Substitutions in a minibinder against a bacterial DUF503 protein

The target is a DUF503 domain-containing protein from bacteria.

Target sequence: MNVGVLILILQIPGCSSLKEKRGRLKPLLSRLQKEFKLSAAEVDDHDIWGRTVVACALVSNNAQHTQSALQKVANWVEREWRDMQLEDAQIEII

Starting binder sequence: MEELRLLEMMELMRRIKRRILRRLYRYGLFPEEDGDEDEREERERNIVKFAVEVVAKHLEMMMD

Computed backbone of the complex, before any changes:
């Protein structure tokens, strides 16, 4: 049984308050949880308006499947979540 | 039975925490690490909270 962790480092252009950041971040976390059935949360940069660090986790019996699934998530965020800009995506298999 | 499962879950939490911290450290989010202990502690708390949530989801899936 493997746990895959995806770390997304995202820029939030034009964000001017923590309240605005939360309003932009919450829909992303909800979509990751619903669309991909992942655990997802902000894990760093909570007090920084223009950047967020989001961790996602997926549990699987197959490390290669987990890697591929998390890569699809990263690609989707970069392509479809135009509200933010993906700076980096990192996948760890634990 | 419960003790073995608890130990496995605690080890899983520790591994998740360590891997996230290591990756953030290598990315440079902890530049120099000589300044704000309050920010470091808050970051670790949030990562632990995430790891606990992942382990809880894992347990729920195993019980179904």
């Amino acid at each position: 049984m493997n746990v895959g962790v995806l770390i997304l480092i995202l820029q939030i252009p034009g964000c001017s308050s923590l309240k605005e950041k939360r309003g932009r971040l919450k829909p992303l976390l909800s979509r990751l949880q619903k669309e991909f059935k992942l655990s997802a949360a902000e894990v760093d940069d909570h007090d920084i308006w223009g950047r967020t660090v989001v961790a996602c986790a997926l549990v699987s019996n197959n490390a290669q499947h987990t890697q591929s699934a998390l890569q699809k998530v990263a690609n989707w965020v970069e392509r479809e979540w135009r509200d933010m800009q993906l700076e980096d995506a990192q996948i760890e298999i634990i | 039975m419960e003790e073995l499962r608890l130990l496995e879950m605690m080890e899983l939490m520790r591994r998740i925490k360590r891997r996230i911290l290591r990756r953030l450290y290598r990315y440079g989010l902890f530049p120099e690490e000589d300044g704000d202990e309050d920010e470091r502690e808050e970051r670790e708390r949030n990562i632990v909270k995430f790891a606990v949530e992942v382990v809880a989801k894992h347990l729920e899936m195993m019980m179904d």

Every structure and every effect on binding described here is computed rather than measured.

Round 1 makes the binder substitutions E42R and V54T in helix 2. E42 lies near the like-charged target D47, and V54 rests on target A57. True or false: this variant is predicted to bind less tightly than the starting design?

Result: True. No reliable binding position emerges, so the starting design remains the current lead. Threonine's hydroxyl may suit the nonpolar spot at target A57 poorly, though its effect cannot be separated from that of E42R.

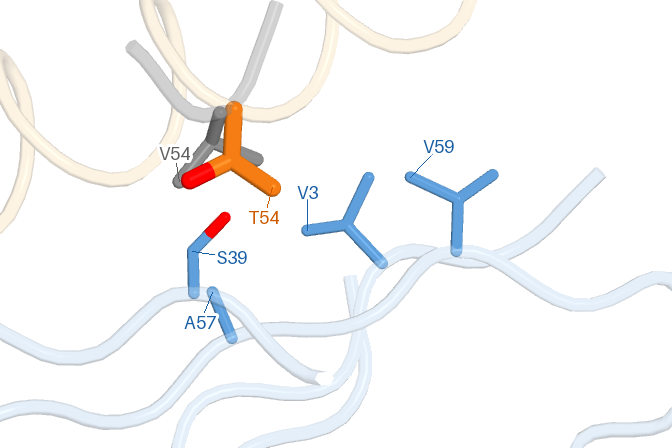
V54T near target V3, S39, A57 and V59, with the old side chain gray, the new one orange and target residues blue. In every panel, a dashed line is a polar contact in that particular model; a bond that most other predictions lack is treated as absent in the text.

Round 2 tries R22E, R43K and N46D. In binder helix 1, R22 grazes target E92; in helix 2, R43 forms a salt bridge with target D44 and N46 hydrogen-bonds to target H46. Would you expect a stronger or weaker binder?

Result: Far weaker, by prediction, and the complex cannot be modelled with confidence. The added negative charge may be unwelcome near the target's acidic D44 and E92.

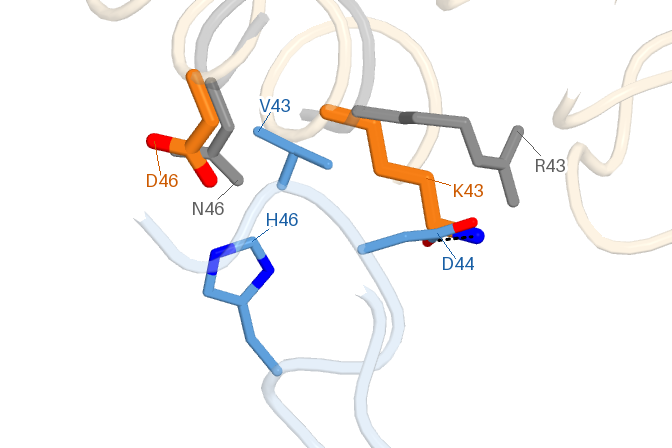
N46D and R43K beside target V43, D44 and H46.

Round 3 pairs R19Q with R43L. Binder R19, in helix 1, forms a salt bridge with target E92, hydrogen-bonds to the backbone of target I93 and leans on target I94. Binder R43 pairs with target D44. How does predicted affinity change?

Result: It probably falls, and the binder's placement becomes uncertain. Neither new side chain can form a salt bridge, and either loss could be responsible.

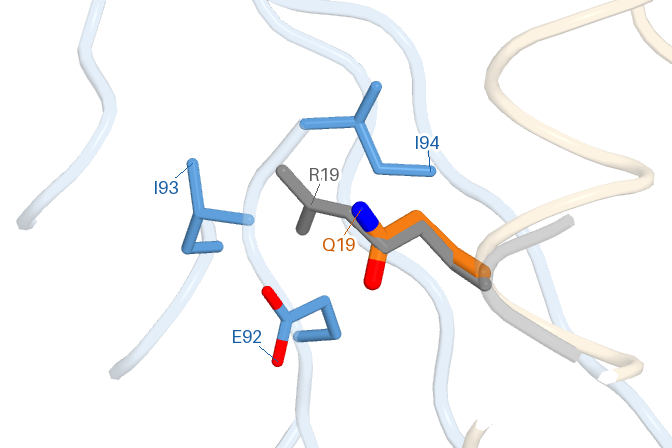
R19Q with target E92, I93 and I94.

Round 4 introduces Y27S and L29W. Binder Y27, in helix 1, touches target I9 and D88 and hydrogen-bonds to target E87. In the binder's loop, L29 brushes target D44, D45, R51 and V53. My colleague expects poorer binding; does the prediction agree?

Result: Yes, predicted binding is weaker, with no dependable structure to inspect. Serine may cover too little of the target's strands, or tryptophan may be too bulky.

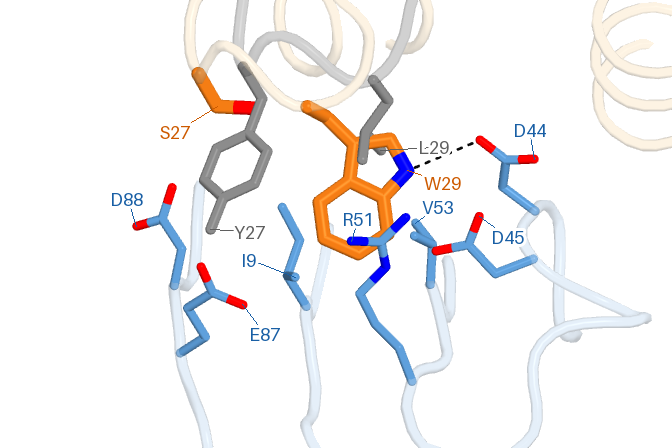
L29W and Y27S among target I9, D44, D45, R51, V53, E87 and D88.

Round 5 combines R19K, R23I and I47V. Binder R19 engages target E92, I93 and I94. One helical turn along, R23 lies on target I7, hydrogen-bonds to target Q90 and pairs with target E92. In helix 2, I47 meets target V43. True or false: modelled binding is looser than the current lead's?

Result: False; it is roughly equal, and the lead stays. K19 keeps the salt bridge but loses the backbone bond, I23 keeps only the packing, and V47 hardly reaches target V43. Binder Y27 trades its hydrogen bond to target E87 for bonds to target D88 and Q90, which may compensate.

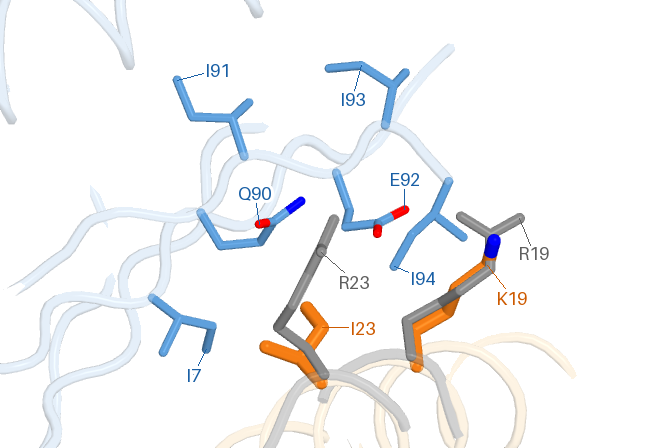
R23I and R19K with target I7, Q90, E92, I93 and I94.

Round 6 makes R43K, F50L and H58K in binder helix 2. R43 pairs with target D44, F50 spreads over target S39, A40, V43, A55, C56 and A57, and H58 touches target M1 and V59. Would you call the outcome a stronger or weaker binder?

Result: Much weaker in the prediction, with no credible docking. The target's mostly small side chains under the phenylalanine probably leave a space that a broad ring fills better than leucine, although the other substitutions may contribute.

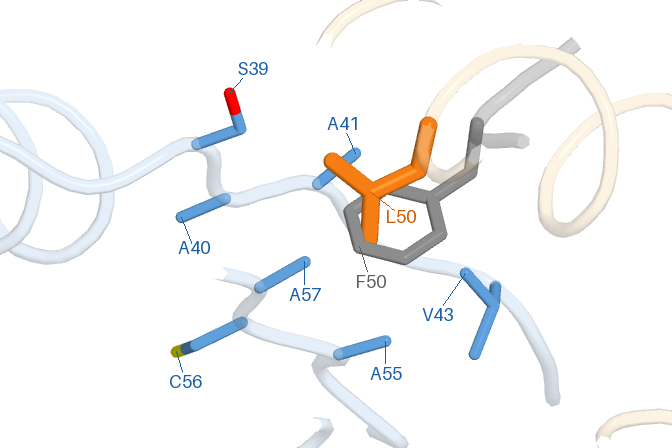
F50L over target S39, A40, V43, A55, C56 and A57.

Round 7 brings K17T, E53S and H58A. Binder K17, in helix 1, has no lasting target contact. In helix 2, E53 skims target S39 and H58 sits against target M1 and V59. What happens to computed affinity?

Result: It probably rises, and this variant becomes the current lead. The new residues keep their predecessors' contacts, while binder K57 now reaches target V59 and binder M62 reaches target M1. The small alanine may let this end of the helix settle closer, but no substitution is tested alone.

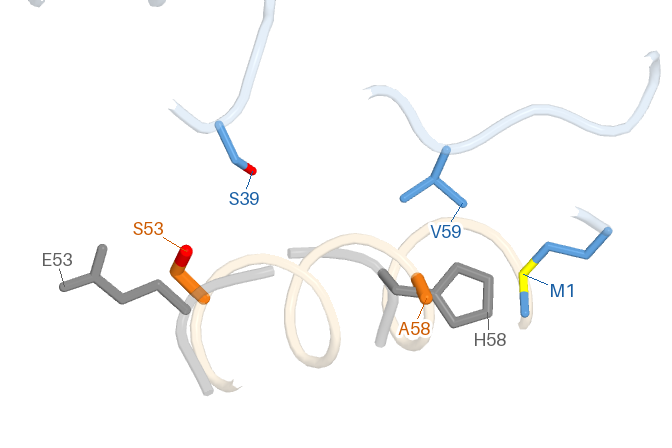
H58A and E53S with target M1, S39 and V59.

Round 8 tries F30L, R43L and M61F. F30, in the binder's loop, grazes target D44, the salt-bridge partner of binder R43. M61, late in helix 2, rests on target V59 and S60. Is my colleague right to expect poorer binding?

Result: No, predicted binding is stronger, and all three substitutions carry forward. F61 adds target M1 and N61 to the methionine's contacts, L43 still touches target D44 without a salt bridge, and L30 has no steady contact. Binder R19 also gains a bond to the backbone of target I93. Wider coverage by the new ring is one plausible source of the improvement.

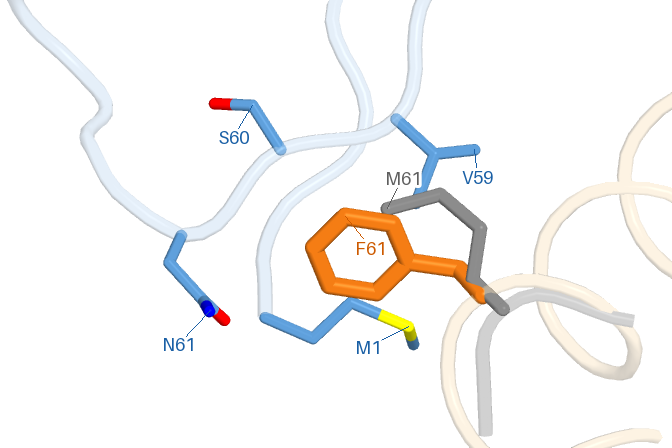
M61F beside target M1, V59, S60 and N61.

Round 9 makes L12E, R23I and L43R. In binder helix 1, L12 covers target V3 and R23 engages target I7, Q90 and E92; binder L43 touches target D44. True or false: the variant is predicted to bind less tightly than the current lead?

Result: True, by a wide margin. The binder shifts, leaving E12 on target M1 and I23 on target V5 and E92. R43 regains its salt bridge, but binder R19 loses its own to target E92. Since R23I was tolerated in round 5, a charge facing the nonpolar target V3 is a likely culprit.

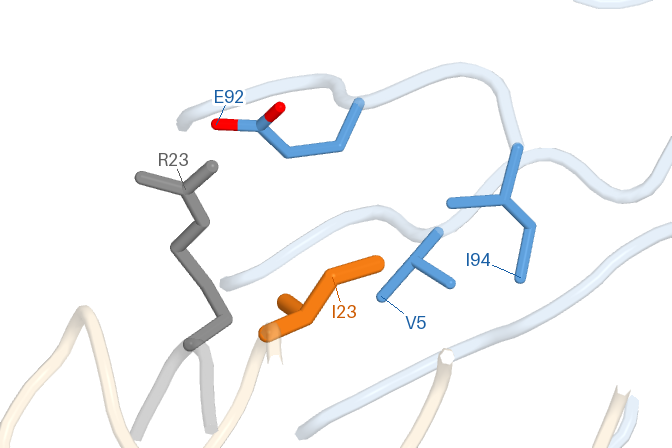
R23I with target V5, E92 and I94, the old binder laid onto the new pose.

Round 10 introduces E39T, F50M and A58H in binder helix 2. E39 has no steady partner, F50 covers the patch around target A40 and A55, and A58 meets target M1 and V59. Would this make a stronger or weaker binder?

Result: A far weaker one is predicted, without a trustworthy arrangement of the chains. Flexible methionine may be a poor stand-in for a flat ring, and restoring histidine may undo part of round 7's gain.

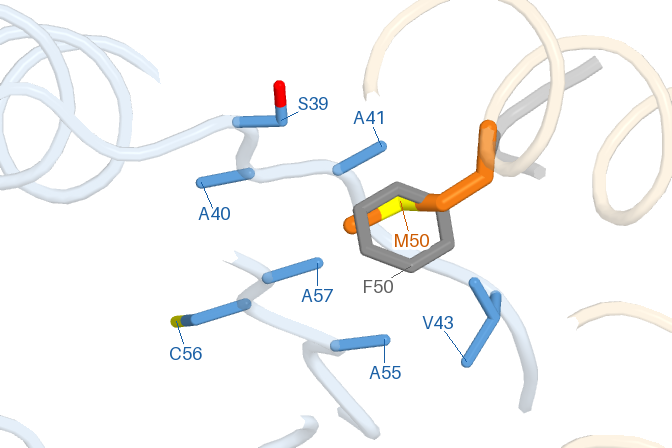
F50M over target S39, A40, V43, A55, C56 and A57.

Round 11 combines L12E, R23I and I47V. Binder L12 lies on target V3, binder R23 on target I7, Q90 and E92, and binder I47 on target V43. How does modelled affinity respond?

Result: It probably drops sharply. E12 again moves to target M1 and I23 to target V5 and E92, while V47 stays on target V43. Binder R19 loses its backbone bond, and binder I20 leaves target V5. Round 5 tolerated R23I and I47V together, which points toward L12E, though on a different lead.

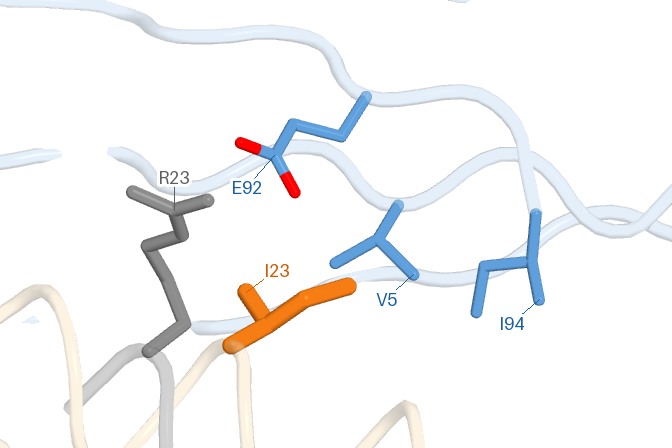
R23I near target V5, E92 and I94, with the old binder superimposed on the new pose.

Round 12 pairs E39I with F50Y. Binder E39 makes no lasting contact, while F50 sits on the target strands carrying A40 and A55. My colleague thinks this variant will bind more poorly; what is your opinion?

Result: The prediction backs your colleague: binding is far weaker, and no convincing complex forms. Tyrosine keeps the ring, so its hydroxyl may lack room or a partner. As in round 10, however, binder E39 also changes and could share the blame.

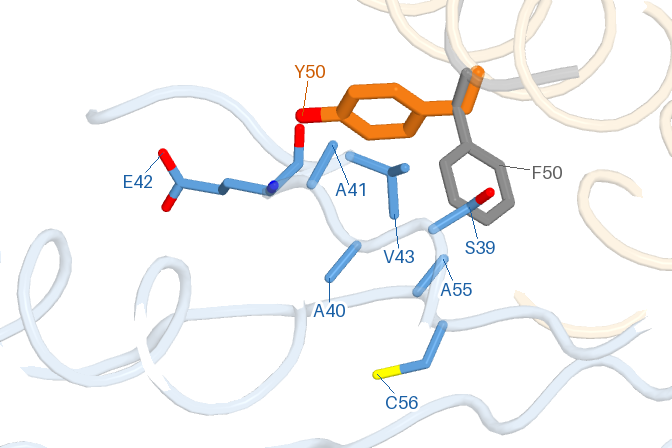
F50Y with target S39, A40, A41, E42, V43, A55 and C56, the variant laid onto the earlier design's pose.

Round 13 tries R23L and V54L. Binder R23 touches target I7 and Q90 and pairs with target E92, and binder V54 rests on target A57. True or false: computed binding is looser than the current lead's?

Result: True, much looser, and the binder cannot be placed reliably. Leucine cannot replace the arginine's salt bridge, and at position 54 it may crowd the target's strand. Together with round 1, this hints that position 54 needs valine's size as well as its nonpolar character.

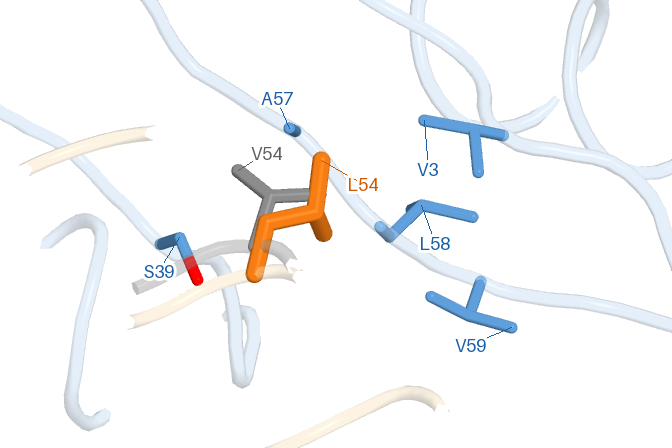
V54L near target V3, S39, A57, L58 and V59.

Round 14 makes Y27L and E42R. In the current lead, Y27 touches target I9 and Q90 and hydrogen-bonds to target D88, while binder E42 has no steady contact. Would you expect stronger or weaker binding?

Result: Stronger, as modelled, and this becomes the current lead. R42 forms a salt bridge with target D45, and L27 only brushes target D88 and Q90. Binder N46 gains a hydrogen bond to the backbone of target V43, a residue that binder F50 no longer touches. A positive charge plausibly suits the target's acidic loop, though E42R alongside V54T brought no gain in round 1.

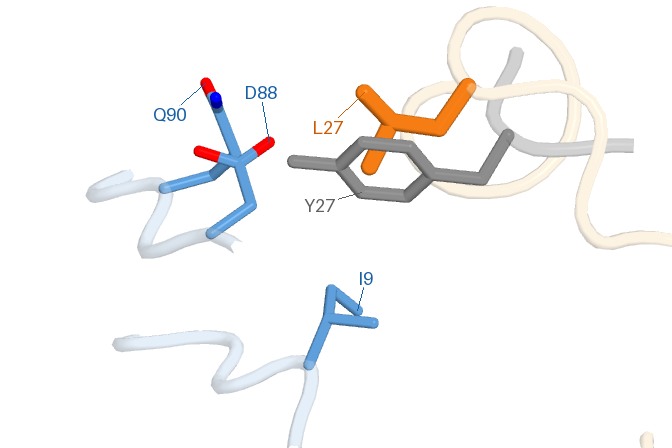
Y27L with target I9, D88 and Q90.

Round 15 brings M13Q, L29F and L43K. Binder M13, in helix 1, has no lasting contact, L29 now rests on target I9, and L43 on target D44. How does predicted affinity change?

Result: It probably falls. Q13 stays out of contact, yet F29 adds target D45, R51 and V53, and K43 gains a salt bridge to target D44. Binder N46 loses its bond to the backbone of target V43, which may outweigh those additions.

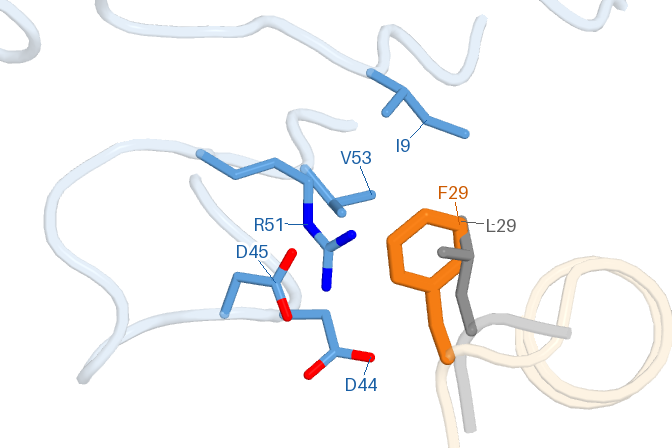
L29F among target I9, D44, D45, R51 and V53.

Round 16 introduces L4E and L27K in binder helix 1. L4 has no steady partner, and L27 lightly touches target D88 and Q90. Does the prediction support my colleague's hunch of poorer binding?

Result: No, predicted binding is comparable, and the lead is kept. K27 lies on target I9 and pairs with target D88, while binder R23 switches its salt bridge from target E92 to D88 and binder A58 loses target V59. Gains and losses may cancel.

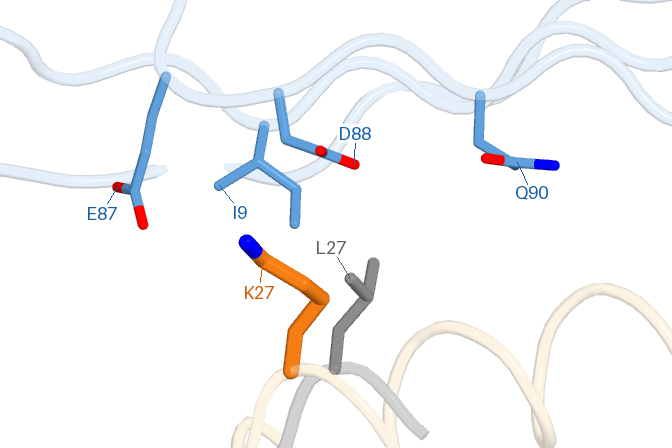
L27K beside target I9, E87, D88 and Q90.

Round 17 combines R19K, D36S and L43K. Binder R19 holds target E92, I94 and the I93 backbone, D36 in the binder's loop has no steady contact, and L43 touches target D44. True or false: this variant is expected to bind less tightly than the current lead?

Result: True, far less tightly in the prediction. K19 keeps only target I94, and S36 gains nothing. K43 pairs with target D44, but binder N46 again loses its backbone bond. R19K was tolerated in round 5, where its salt bridge survived, so losing polar anchors on both helices may explain the drop.

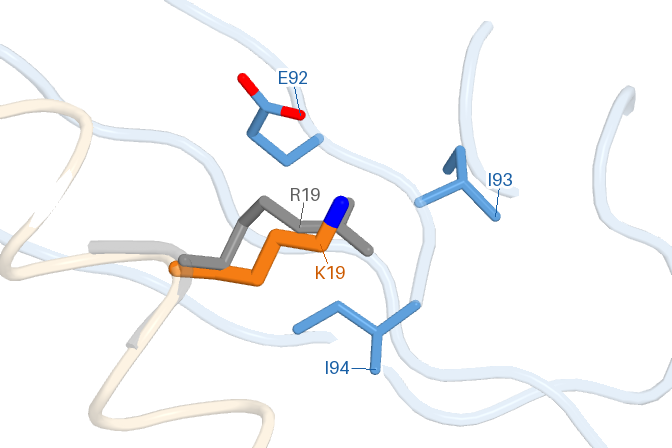
R19K with target E92, I93 and I94.

The best design overall comes from round 14 and carries K17T, Y27L, F30L, E42R, R43L, E53S, H58A and M61F. It is predicted to bind far better than the starting design, with a confidently modelled interface.

Final binder sequence: MEELRLLEMMELMRRITRRILRRLYRLGLLPEEDGDEDERERLERNIVKFAVSVVAKALEFMMD

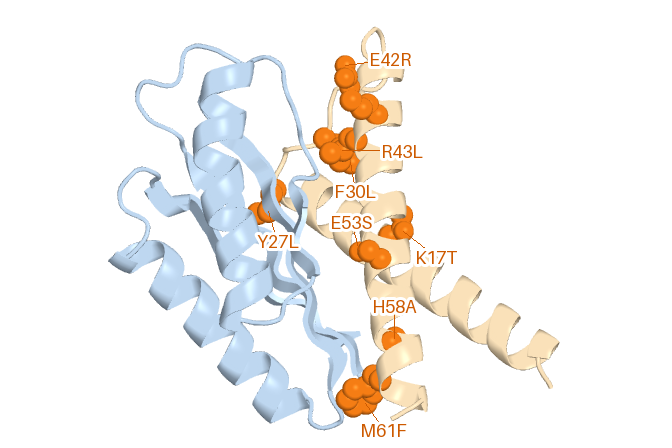
The final complex, with the target pale blue, the binder pale orange and side chains that differ from the start as orange spheres.

What does this target want from a binder? The predictions favor nonpolar side chains sized to fit its strands. Binder L12, I16, I20 and L29 cover target V3, I94, V5, I7 and I9. On helix 2, they favor phenylalanine at 50 over target A40 and A55, valine at 54 on target A57, and a small residue at 58 with an aromatic one at 61 by target M1 and V59.

Around that core, they favor binder arginines at 19 and 23 for target E92 and at 42 for target D45, with leucine at 43 and asparagine at 46. The bonds from binder R19 and N46 to the target's backbone look worth preserving, while binder position 27 accepts leucine or lysine.

The predictions disfavor acidic residues at binder positions 12 and 46, leucine, methionine or tyrosine at 50, threonine or leucine at 54, and a return to positive charge at 43, even though it adds a salt bridge. Every round changes several residues, so each of these preferences is an inference.